Mutating a nanobody against the putative lipoprotein VirB7

The target is the type IV secretion system putative lipoprotein VirB7 from Bacteroidota: MKKIFLAISIITTLAACQKNGEDKQKVMIDEVMAIHDEVMPKMDDIMTLKSSLDSAIKVSPDSAKAKQLYSALDSADNQMMDWMQAYNPDQVKGKSEEEVTKYYADEKAKISSVKELTNKSIEEAKGFLGK

The starting design was a 113-residue nanobody: QVQLQESGGGLVQAGGSLRLSCAASGNISSMSTMGWYRQAPGKEREFVAAIRGDGSTKYADSVKGRFTISRDNAKNTVYLQMNSLKPEDTAVYYCASFSTNYWGQGTQVTVSS

Computed backbone of the complex, before any changes:
């Protein structure tokens, strides 16, 4: 019951977000965050694959390929973490609808590119490792 | 099956400090990335900090230099040391496990001016 009361208080605050501009902003935020949430668990996959590639680098005649794949995984991980560090919707608080829309479109494009890089680097590393 | 329990929240004056704890139970690998997010009323969920299995860390720009994330794998616990607190740090703070995309119940932090 206490948790339900807290949720009711949050719902009351969220009622102010039903105004036209705030509703459109919420949709754009949710789109960006859905991609973030999809990529989030893949960061642990990257760490596992990097460990496997590090072992292969030490003993494999294909060590140059393993190093390339390791670097691609590392780049994808760093881009995800850098995006999370920099993502700041407060930058557009109080700005025009056009500025808000552009901000979230740009951020959606950035996190979508991170998703694509992440998926590609994982797939290629798994292919090399026979996974 | 995974349980995350946050604690350590409360009311604090601006400029003060709090230390949050996140006790994990269930099947969480010590290699899993753990993190903290927060949500203030009327705002979206905001990334705060993450710590990877290798101990490396990442912070949102808004908290960098003031907050420190750490983990104790023997206790299966993640910590967030929050220093130089500001009223804009007021929020419910959630612990998260990246591997399961699972979130705790949250702990309230209120920073008064």
């Amino acid at each position: 019951m206490k948790k339900i009361f807290l949720a009711i208080s949050i719902i009351t605050t969220l009622a102010a977000c039903q105004k036209n501009g705030e509703d459109k902003q919420k949709v754009m935020i949710d789109e960006v965050m859905a991609i973030h949430d999809e990529v989030m668990p893949k960061m642990d996959d990257i760490m596992t694959l990097k460990s496997s590639l590090d072992s292969a680098i030490k003993v494999s005649p294909d060590s140059a390929k393993a190093k390339q794949l390791y670097s691609a995984l590392d780049s994808a991980d760093n881009q995800m973490m850098d995006w999370m560090q920099a993502y700041n919707p407060d930058q557009v608080k109080g700005k025009s609808e056009e500025e808000v829309t552009k901000y979230y479109a740009d951020e959606k494009a950035k996190i979508s590119s991170v998703k694509e890089l992440t998926n590609k680097s994982i797939e290629e590393a798994k292919g090399f490792l026979g996974k | 099956q995974v349980q995350l329990q946050e604690s350590g929240g409360g009311l604090v004056q601006a400029g003060g400090s709090l230390r949050l704890s996140c006790a994990a139970s269930g099947n969480i690998s010590s290699m899993s990335t753990m993190g903290w997010y927060r949500q203030a009323p009327g705002k979206e969920r905001e990334f705060v900090a993450a710590i990877r299995g290798d101990g490396s860390t990442k912070y949102a720009d808004s908290v960098k230099g003031r907050f420190t994330i750490s983990r104790d794998n023997a206790k299966n616990t993640v910590y967030l040391q929050m220093n130089s607190l500001k009223p804009e740090d007021t929020a419910v703070y959630y612990c998260a496990s990246f591997s399961t995309n699972y979130w705790g119940q949250g702990t309230q932090v209120t920073v008064s001016s």

The site is a mostly helical surface where the target's Met40, Met43, Met47, Met81 and Met84 form a hydrophobic patch, bordered by Asp37, Asp44, Asp77 and Gln85. All mutations were in the nanobody, which is numbered sequentially rather than by an antibody scheme. Every structure and every effect on binding here was computed, not measured.

The first trial combined Thr33Ser in CDR1 with Arg52Tyr and Tyr59Gln in CDR2, and predicted affinity was far lower than for the starting design. No reliable pose emerged. Arg52 had formed a salt bridge with the target's Asp77 while lying against its Met47 and Met81. Tyrosine cannot supply that charge, a plausible cause, though Thr33's hydrogen bonds to the target's Asp44 were also at stake.

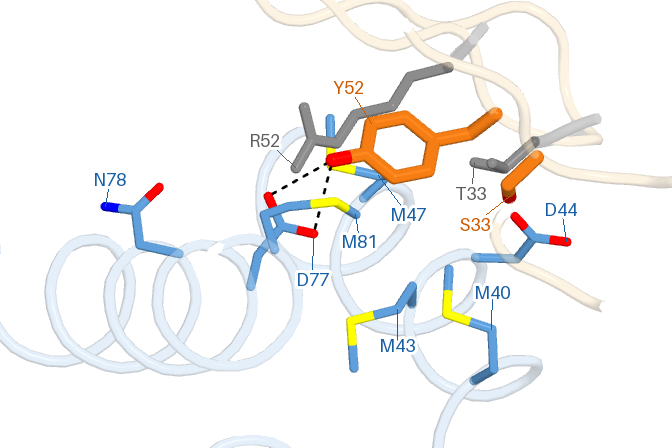
Arg52Tyr and Thr33Ser near the target's Asp44, Met47, Asp77 and Met81, with old side chains gray, new ones orange and target residues blue. Here and below, any dashes link polar atoms that lie close in one sampled model; the text goes by what most predictions agree on, which may be fewer bonds.

Lys58Tyr and Tyr59Val in CDR2, with Asn101Gly in CDR3, were predicted to be beneficial. Tyr58 gave up lysine's salt bridge to the target's Asp82 and hydrogen bond to its Gln85, but still packed against Met81 and Gln85. Val59 gained a backbone hydrogen bond to that glutamine, while position 101 stayed peripheral. An aromatic ring may suit the methionine surface, although credit cannot be divided. All three mutations were carried forward.

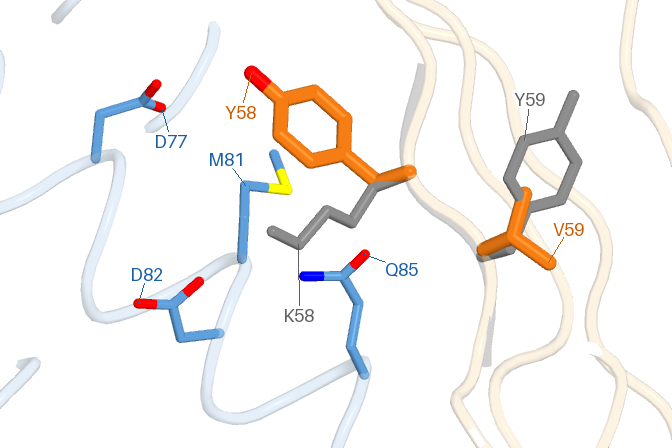
Lys58Tyr and Tyr59Val beside the target's Met81, Asp82 and Gln85.

Arg52Asp, with Ser99Ile and Gly101Tyr in CDR3, was predicted to be severely damaging, and the complex could not be modelled with confidence. Aspartate would put a negative charge where arginine had paired with the target's Asp77. The two bulkier CDR3 residues might also have crowded the interface.

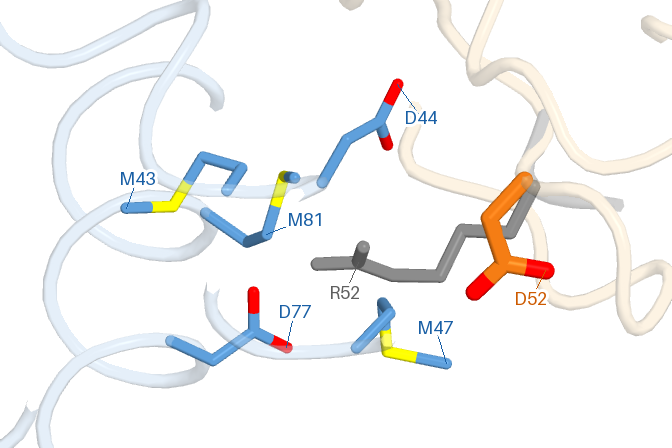
Arg52Asp laid onto the earlier pose, near the target's Met47 and Asp77.

With Arg52Phe and Tyr58Trp, predicted affinity decreased sharply. There was no dependable pose to inspect. Phenylalanine could in principle cover the target's Met47 but offers Asp77 no partner, and tryptophan would need more room against its Met81 and Gln85.

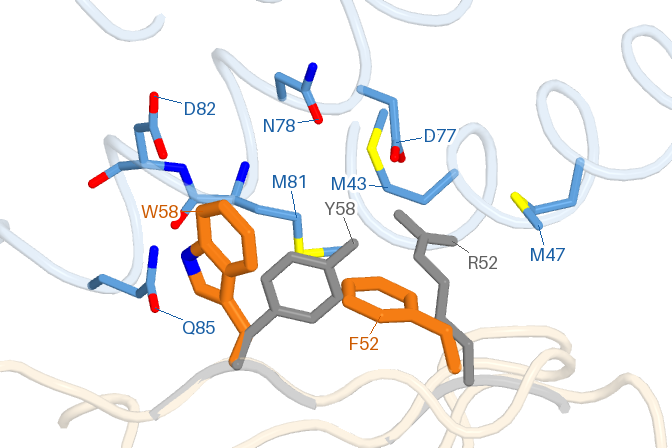
Arg52Phe and Tyr58Trp laid onto the earlier pose, near the target's Met47, Asp77, Met81 and Gln85.

Arg52Trp, Val59Tyr and Phe98Trp were predicted to be highly deleterious. The nanobody's placement was again uncertain. Besides removing the arginine, this trial enlarged the CDR3 ring that had rested on the target's Met40 and Met84, so lost charge and excess bulk are both possible explanations.

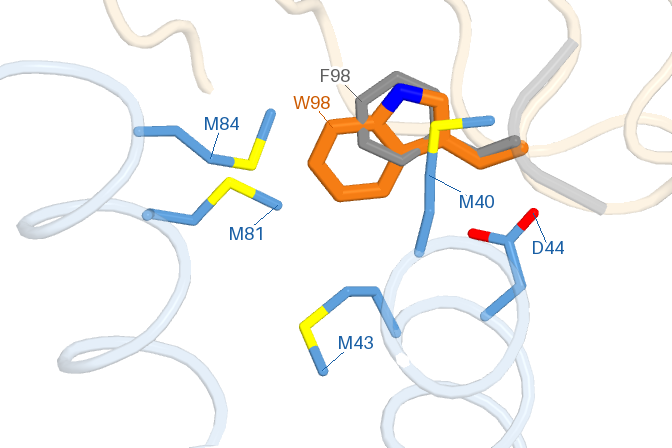
Phe98Trp laid onto the earlier pose, near the target's Met40 and Met84.

For Tyr58Trp with Ser99Ala, predicted affinity was lower. Trp58 kept the target's Met81 and hydrogen-bonded to its Asp82, but no longer packed against Gln85. Ala99 touched the target's Asp44, while the binder's Thr33 lost a hydrogen bond to it. Since a pose survived with Trp58, its earlier disappearance probably owed more to Arg52Phe.

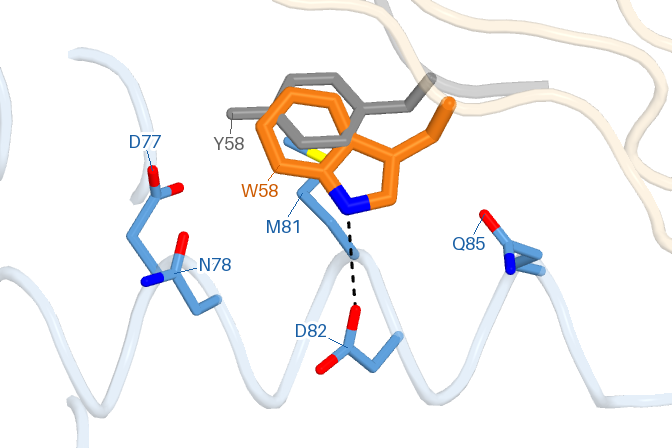
Tyr58Trp beside the target's Met81, Asp82 and Gln85.

Ser32Asn in CDR1 and Tyr58Leu were predicted to be advantageous. Leu58 reached the target's Met84 as well as Met81 and Gln85, whereas Asn32 only grazed the target's Asp44, to which serine had hydrogen-bonded. Branched aliphatic side chains fit well among flexible methionines, which may explain the gain, but neither mutation was tested alone. This became the best design so far.

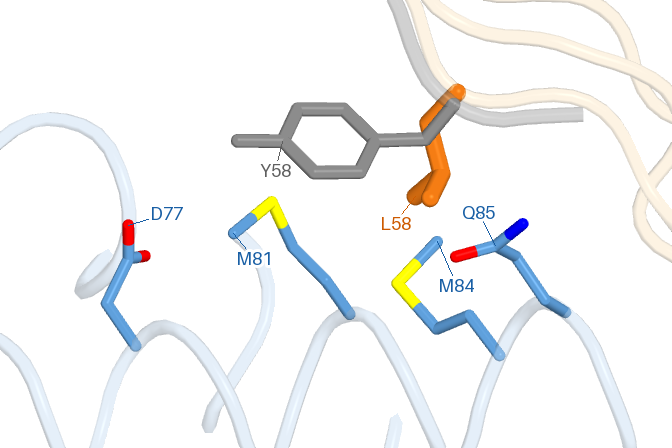
Tyr58Leu among the target's Met81, Met84 and Gln85.

Thr33Leu and Ser99Thr were predicted to be neutral. Leu33 exchanged hydrogen bonds to the target's Asp44 for packing on its Met81. Thr99 supplied its own hydrogen bond to Asp44 and leaned on the target's Met40. The pose shifted, and the binder's framework Tyr37 lost the target's His36. Gains and losses apparently cancelled, and the pair was not kept.

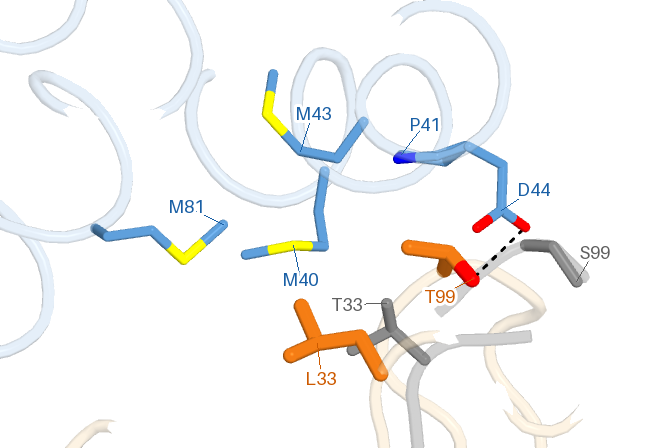
Thr33Leu and Ser99Thr near the target's Met40, Asp44 and Met81.

Predicted affinity decreased with Met31Gly in CDR1, Leu58Tyr and Ser99Thr. Gly31 had no steady contact, though methionine had only brushed the target's Asp44. Tyr58 did not reach the target's Met84, and Thr99 hydrogen-bonded to Asp44 without packing on Met40. The binder's Arg52, Asp54 and Phe98 each lost a contact too, perhaps because glycine loosened the neighbouring loops.

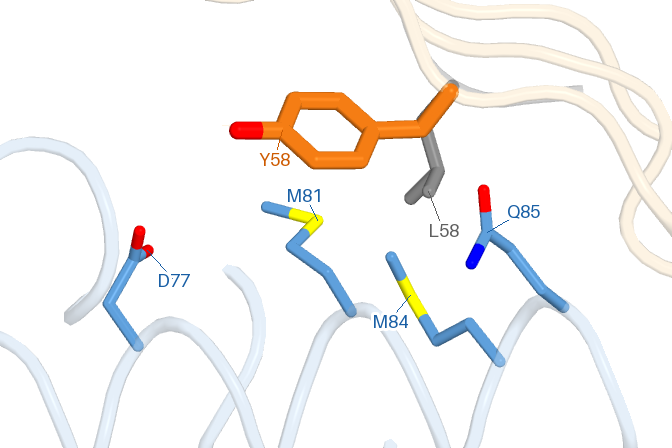
Leu58Tyr beside the target's Met81, Met84 and Gln85.

Asp54Ala in CDR2, again with Leu58Tyr and Ser99Thr, was predicted to be strongly deleterious. Alanine lost the contact that Asp54 had made with the target's Met47, and the pose moved. Tyr58 held only the target's Met81, and neither Thr33 nor Thr99 hydrogen-bonded to its Asp44. Asp54 may help seat CDR2, as the losses spread well beyond it.

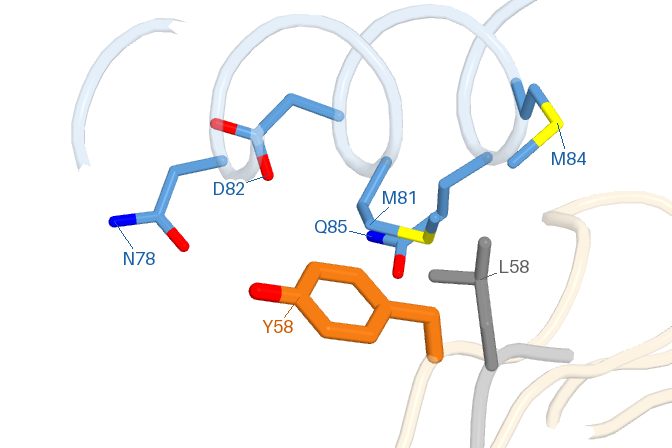
Leu58Tyr near the target's Met81, Met84 and Gln85.

The combination of Asp54Tyr, Leu58His and Val59Thr had lower predicted affinity. Tyr54 still lay against the target's Met47. His58 hydrogen-bonded to the target's Gln85 but lost Met84, and Thr59 lacked valine's backbone hydrogen bond to Gln85. Making positions 58 and 59 more polar seems to have been a poor trade.

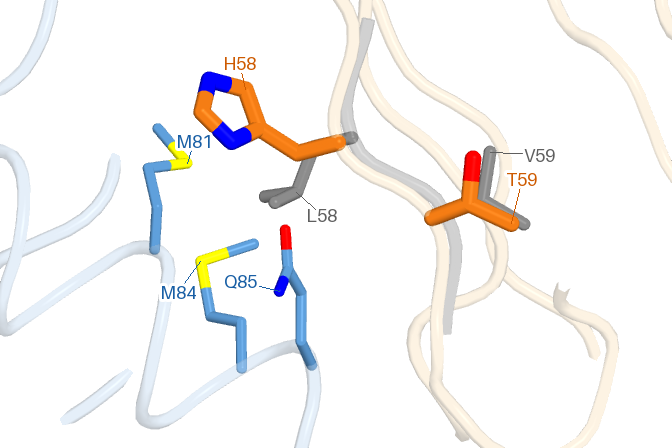
Leu58His and Val59Thr beside the target's Met81, Met84 and Gln85.

With Thr33Leu, Leu58Tyr and Ser99Thr together, predicted affinity increased, giving a new best design so far. The pose shifted, with Leu33 on the target's Met81 and Thr99 engaging its Met40 and Asp44. Tyr58 packed against the target's Met81 and Gln85, and the framework Phe47 regained contact with that glutamine. This variant differed from the neutral Thr33Leu and Ser99Thr pair only at position 58, so tyrosine was favored over leucine in this setting, despite missing the target's Met84. The preferred residue there appears to depend on the rest of the interface.

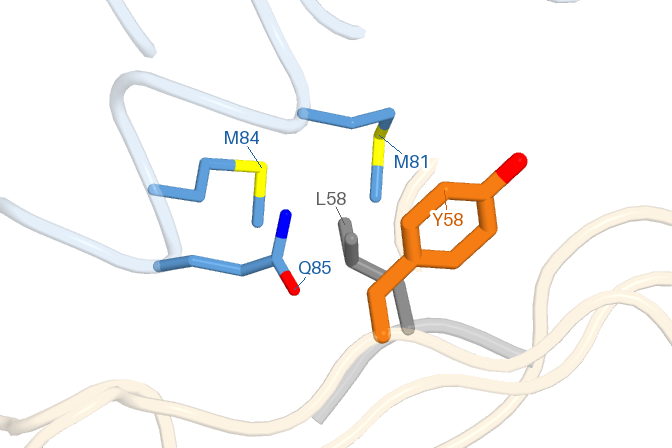
Leu58Tyr against the target's Met81, Met84 and Gln85.

Tyr58Ser and Val59Ile were predicted to be damaging. Ser58 still touched the target's Met81 and Gln85, but so small a side chain presumably buries less surface. Ile59 lost the backbone hydrogen bond to Gln85, suggesting that even a conservative substitution may alter how the main chain sits.

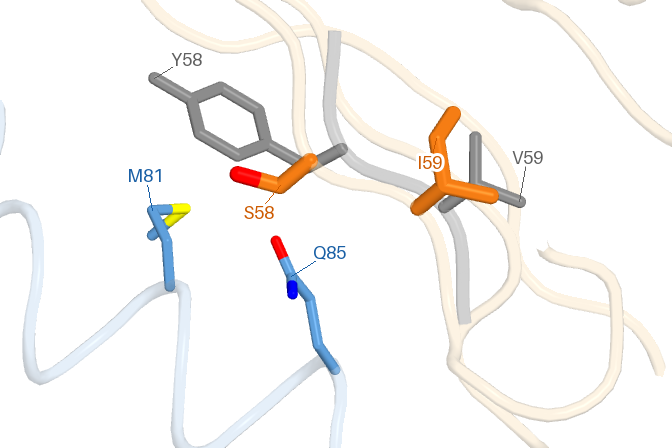
Tyr58Ser and Val59Ile beside the target's Met81 and Gln85.

Predicted affinity was much lower for Leu33Arg, Phe98Ser and Thr99Gly. Arg33 left the target's Met81 for its Met43 and a salt bridge with Asp77, and Ser98 hydrogen-bonded to the target's Asp44. However, Phe98's packing on the target's Met40 and Met84 vanished, and Gly99 made only glancing contact. The new polar bonds probably could not repay stripping the methionine patch.

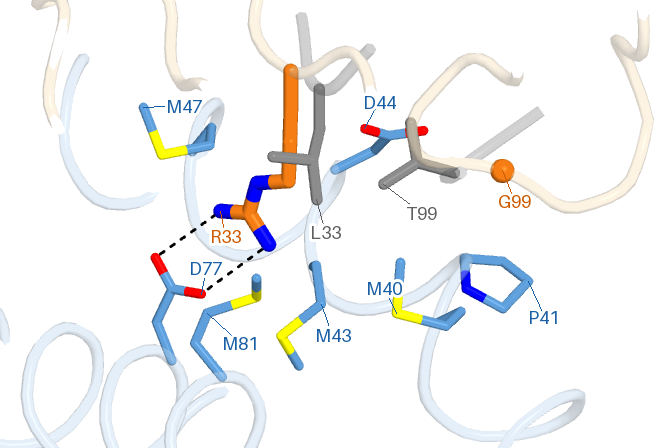
Leu33Arg and Thr99Gly near the target's Met40, Met43, Asp44, Asp77 and Met81.

Arg52Ile with Thr99Tyr was predicted to be very damaging. No credible binding mode was found. Isoleucine cannot pair with the target's Asp77, and tyrosine may be too large for the spot where threonine fitted against its Met40 and Asp44.

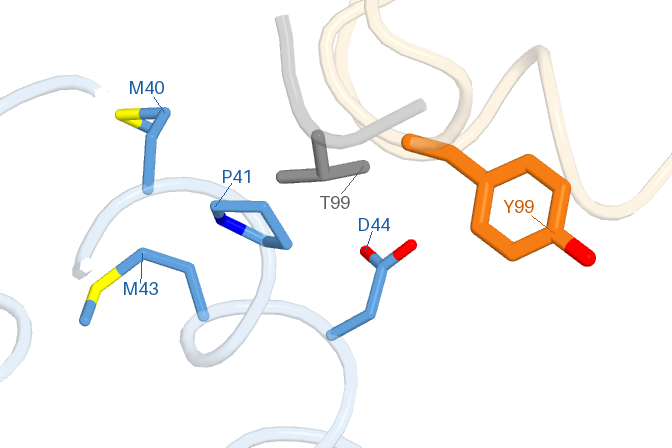
Thr99Tyr laid onto the earlier pose, near the target's Met40 and Asp44.

Leu33Thr and the CDR2 mutation Ala50Gly brought a large decrease in predicted affinity. Thr33 recovered its hydrogen bonds to the target's Asp44, and the binder's Tyr37 returned to the target's His36. In exchange, position 33 left the target's Met81, Thr99 no longer packed on its Met40, and Gly50 lost alanine's light touch on Met81. These contacts hardly explain so large a drop, though glycine may also have made the strand less stable.

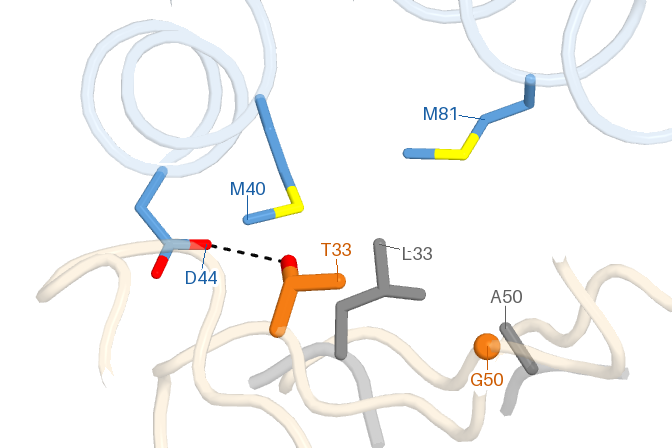
Leu33Thr and Ala50Gly near the target's Met40, Asp44 and Met81.

For Leu33Tyr and Phe98Lys, predicted affinity was far lower. Tyr33 spread across the target's Met40, Met43, Met47 and Met81 and hydrogen-bonded to its Asp77. Lys98, however, scarcely met Met40 and lost Met84, and the binder's Arg52 came near the target's like-charged Lys50. Replacing a ring with a charge on the hydrophobic patch is the likeliest cause, leaving Tyr33's own value unresolved.

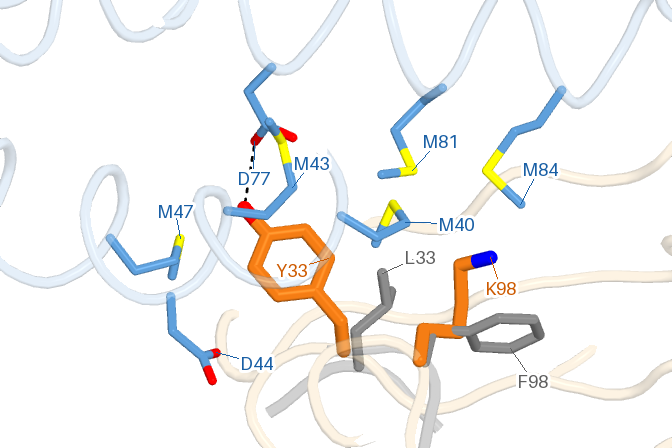
Leu33Tyr and Phe98Lys among the target's Met40, Met43, Met47, Asp77, Met81 and Met84.

Ala50Leu and Arg52Leu were predicted to be severely deleterious. The modelling gave no trustworthy pose. Leu52 could not keep the salt bridge to the target's Asp77, and Leu50 may have been too bulky beside its Met81.

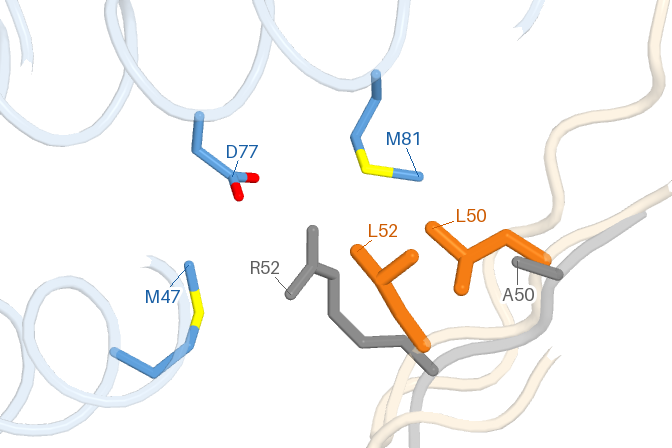
Ala50Leu and Arg52Leu laid onto the earlier pose, near the target's Met47, Asp77 and Met81.

The best design overall carried Ser32Asn, Thr33Leu, Lys58Tyr, Tyr59Val, Ser99Thr and Asn101Gly, with a confidently modelled interface and far higher predicted affinity than the start: QVQLQESGGGLVQAGGSLRLSCAASGNISSMNLMGWYRQAPGKEREFVAAIRGDGSTYVADSVKGRFTISRDNAKNTVYLQMNSLKPEDTAVYYCASFTTGYWGQGTQVTVSS

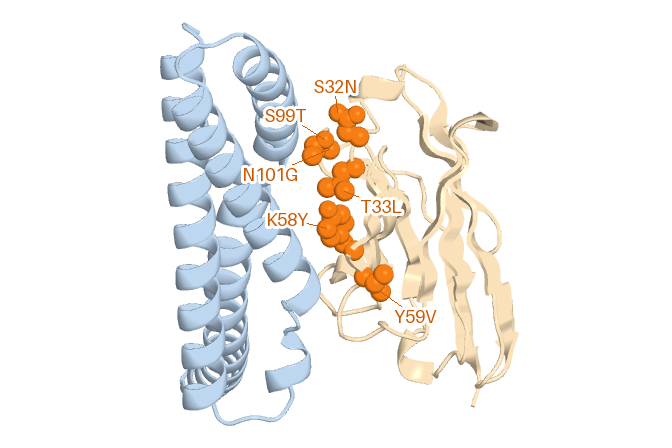
The whole final complex, with the target pale blue, the binder pale orange and side chains that differ from the start as orange spheres.

For this target, the predictions favor hydrophobic cover for the methionines with polar partners around the edge. The binder's Phe98 covers the target's Met40 and Met84, while Leu33 and Tyr58 share its Met81. Arg52 offers a long chain for the target's Met47 and a positive tip for Asp77. Every variant lacking it lost a reliable pose, although each carried other mutations too. A compact Thr99 both packs and hydrogen-bonds at the target's Asp44, and Val59 presents its backbone to the target's Gln85.

The unmutated framework contributes as well. The binder's Phe47 lies on the target's Met84 and Gln85, and its Asp61 makes a backbone hydrogen bond to that glutamine. Its Lys43, Glu44 and Arg45 pair with the target's Asp90, Lys26 and Asp37, respectively.

The predictions argue against replacing Arg52 or Phe98, against tryptophan, histidine or serine at 58, and, more tentatively, against bulk at 99 or trimming positions 31, 50 and 54. They favor keeping Leu33, Tyr58 and Thr99 as a set, and give little support to adding hydrogen bonds or salt bridges at the expense of methionine packing.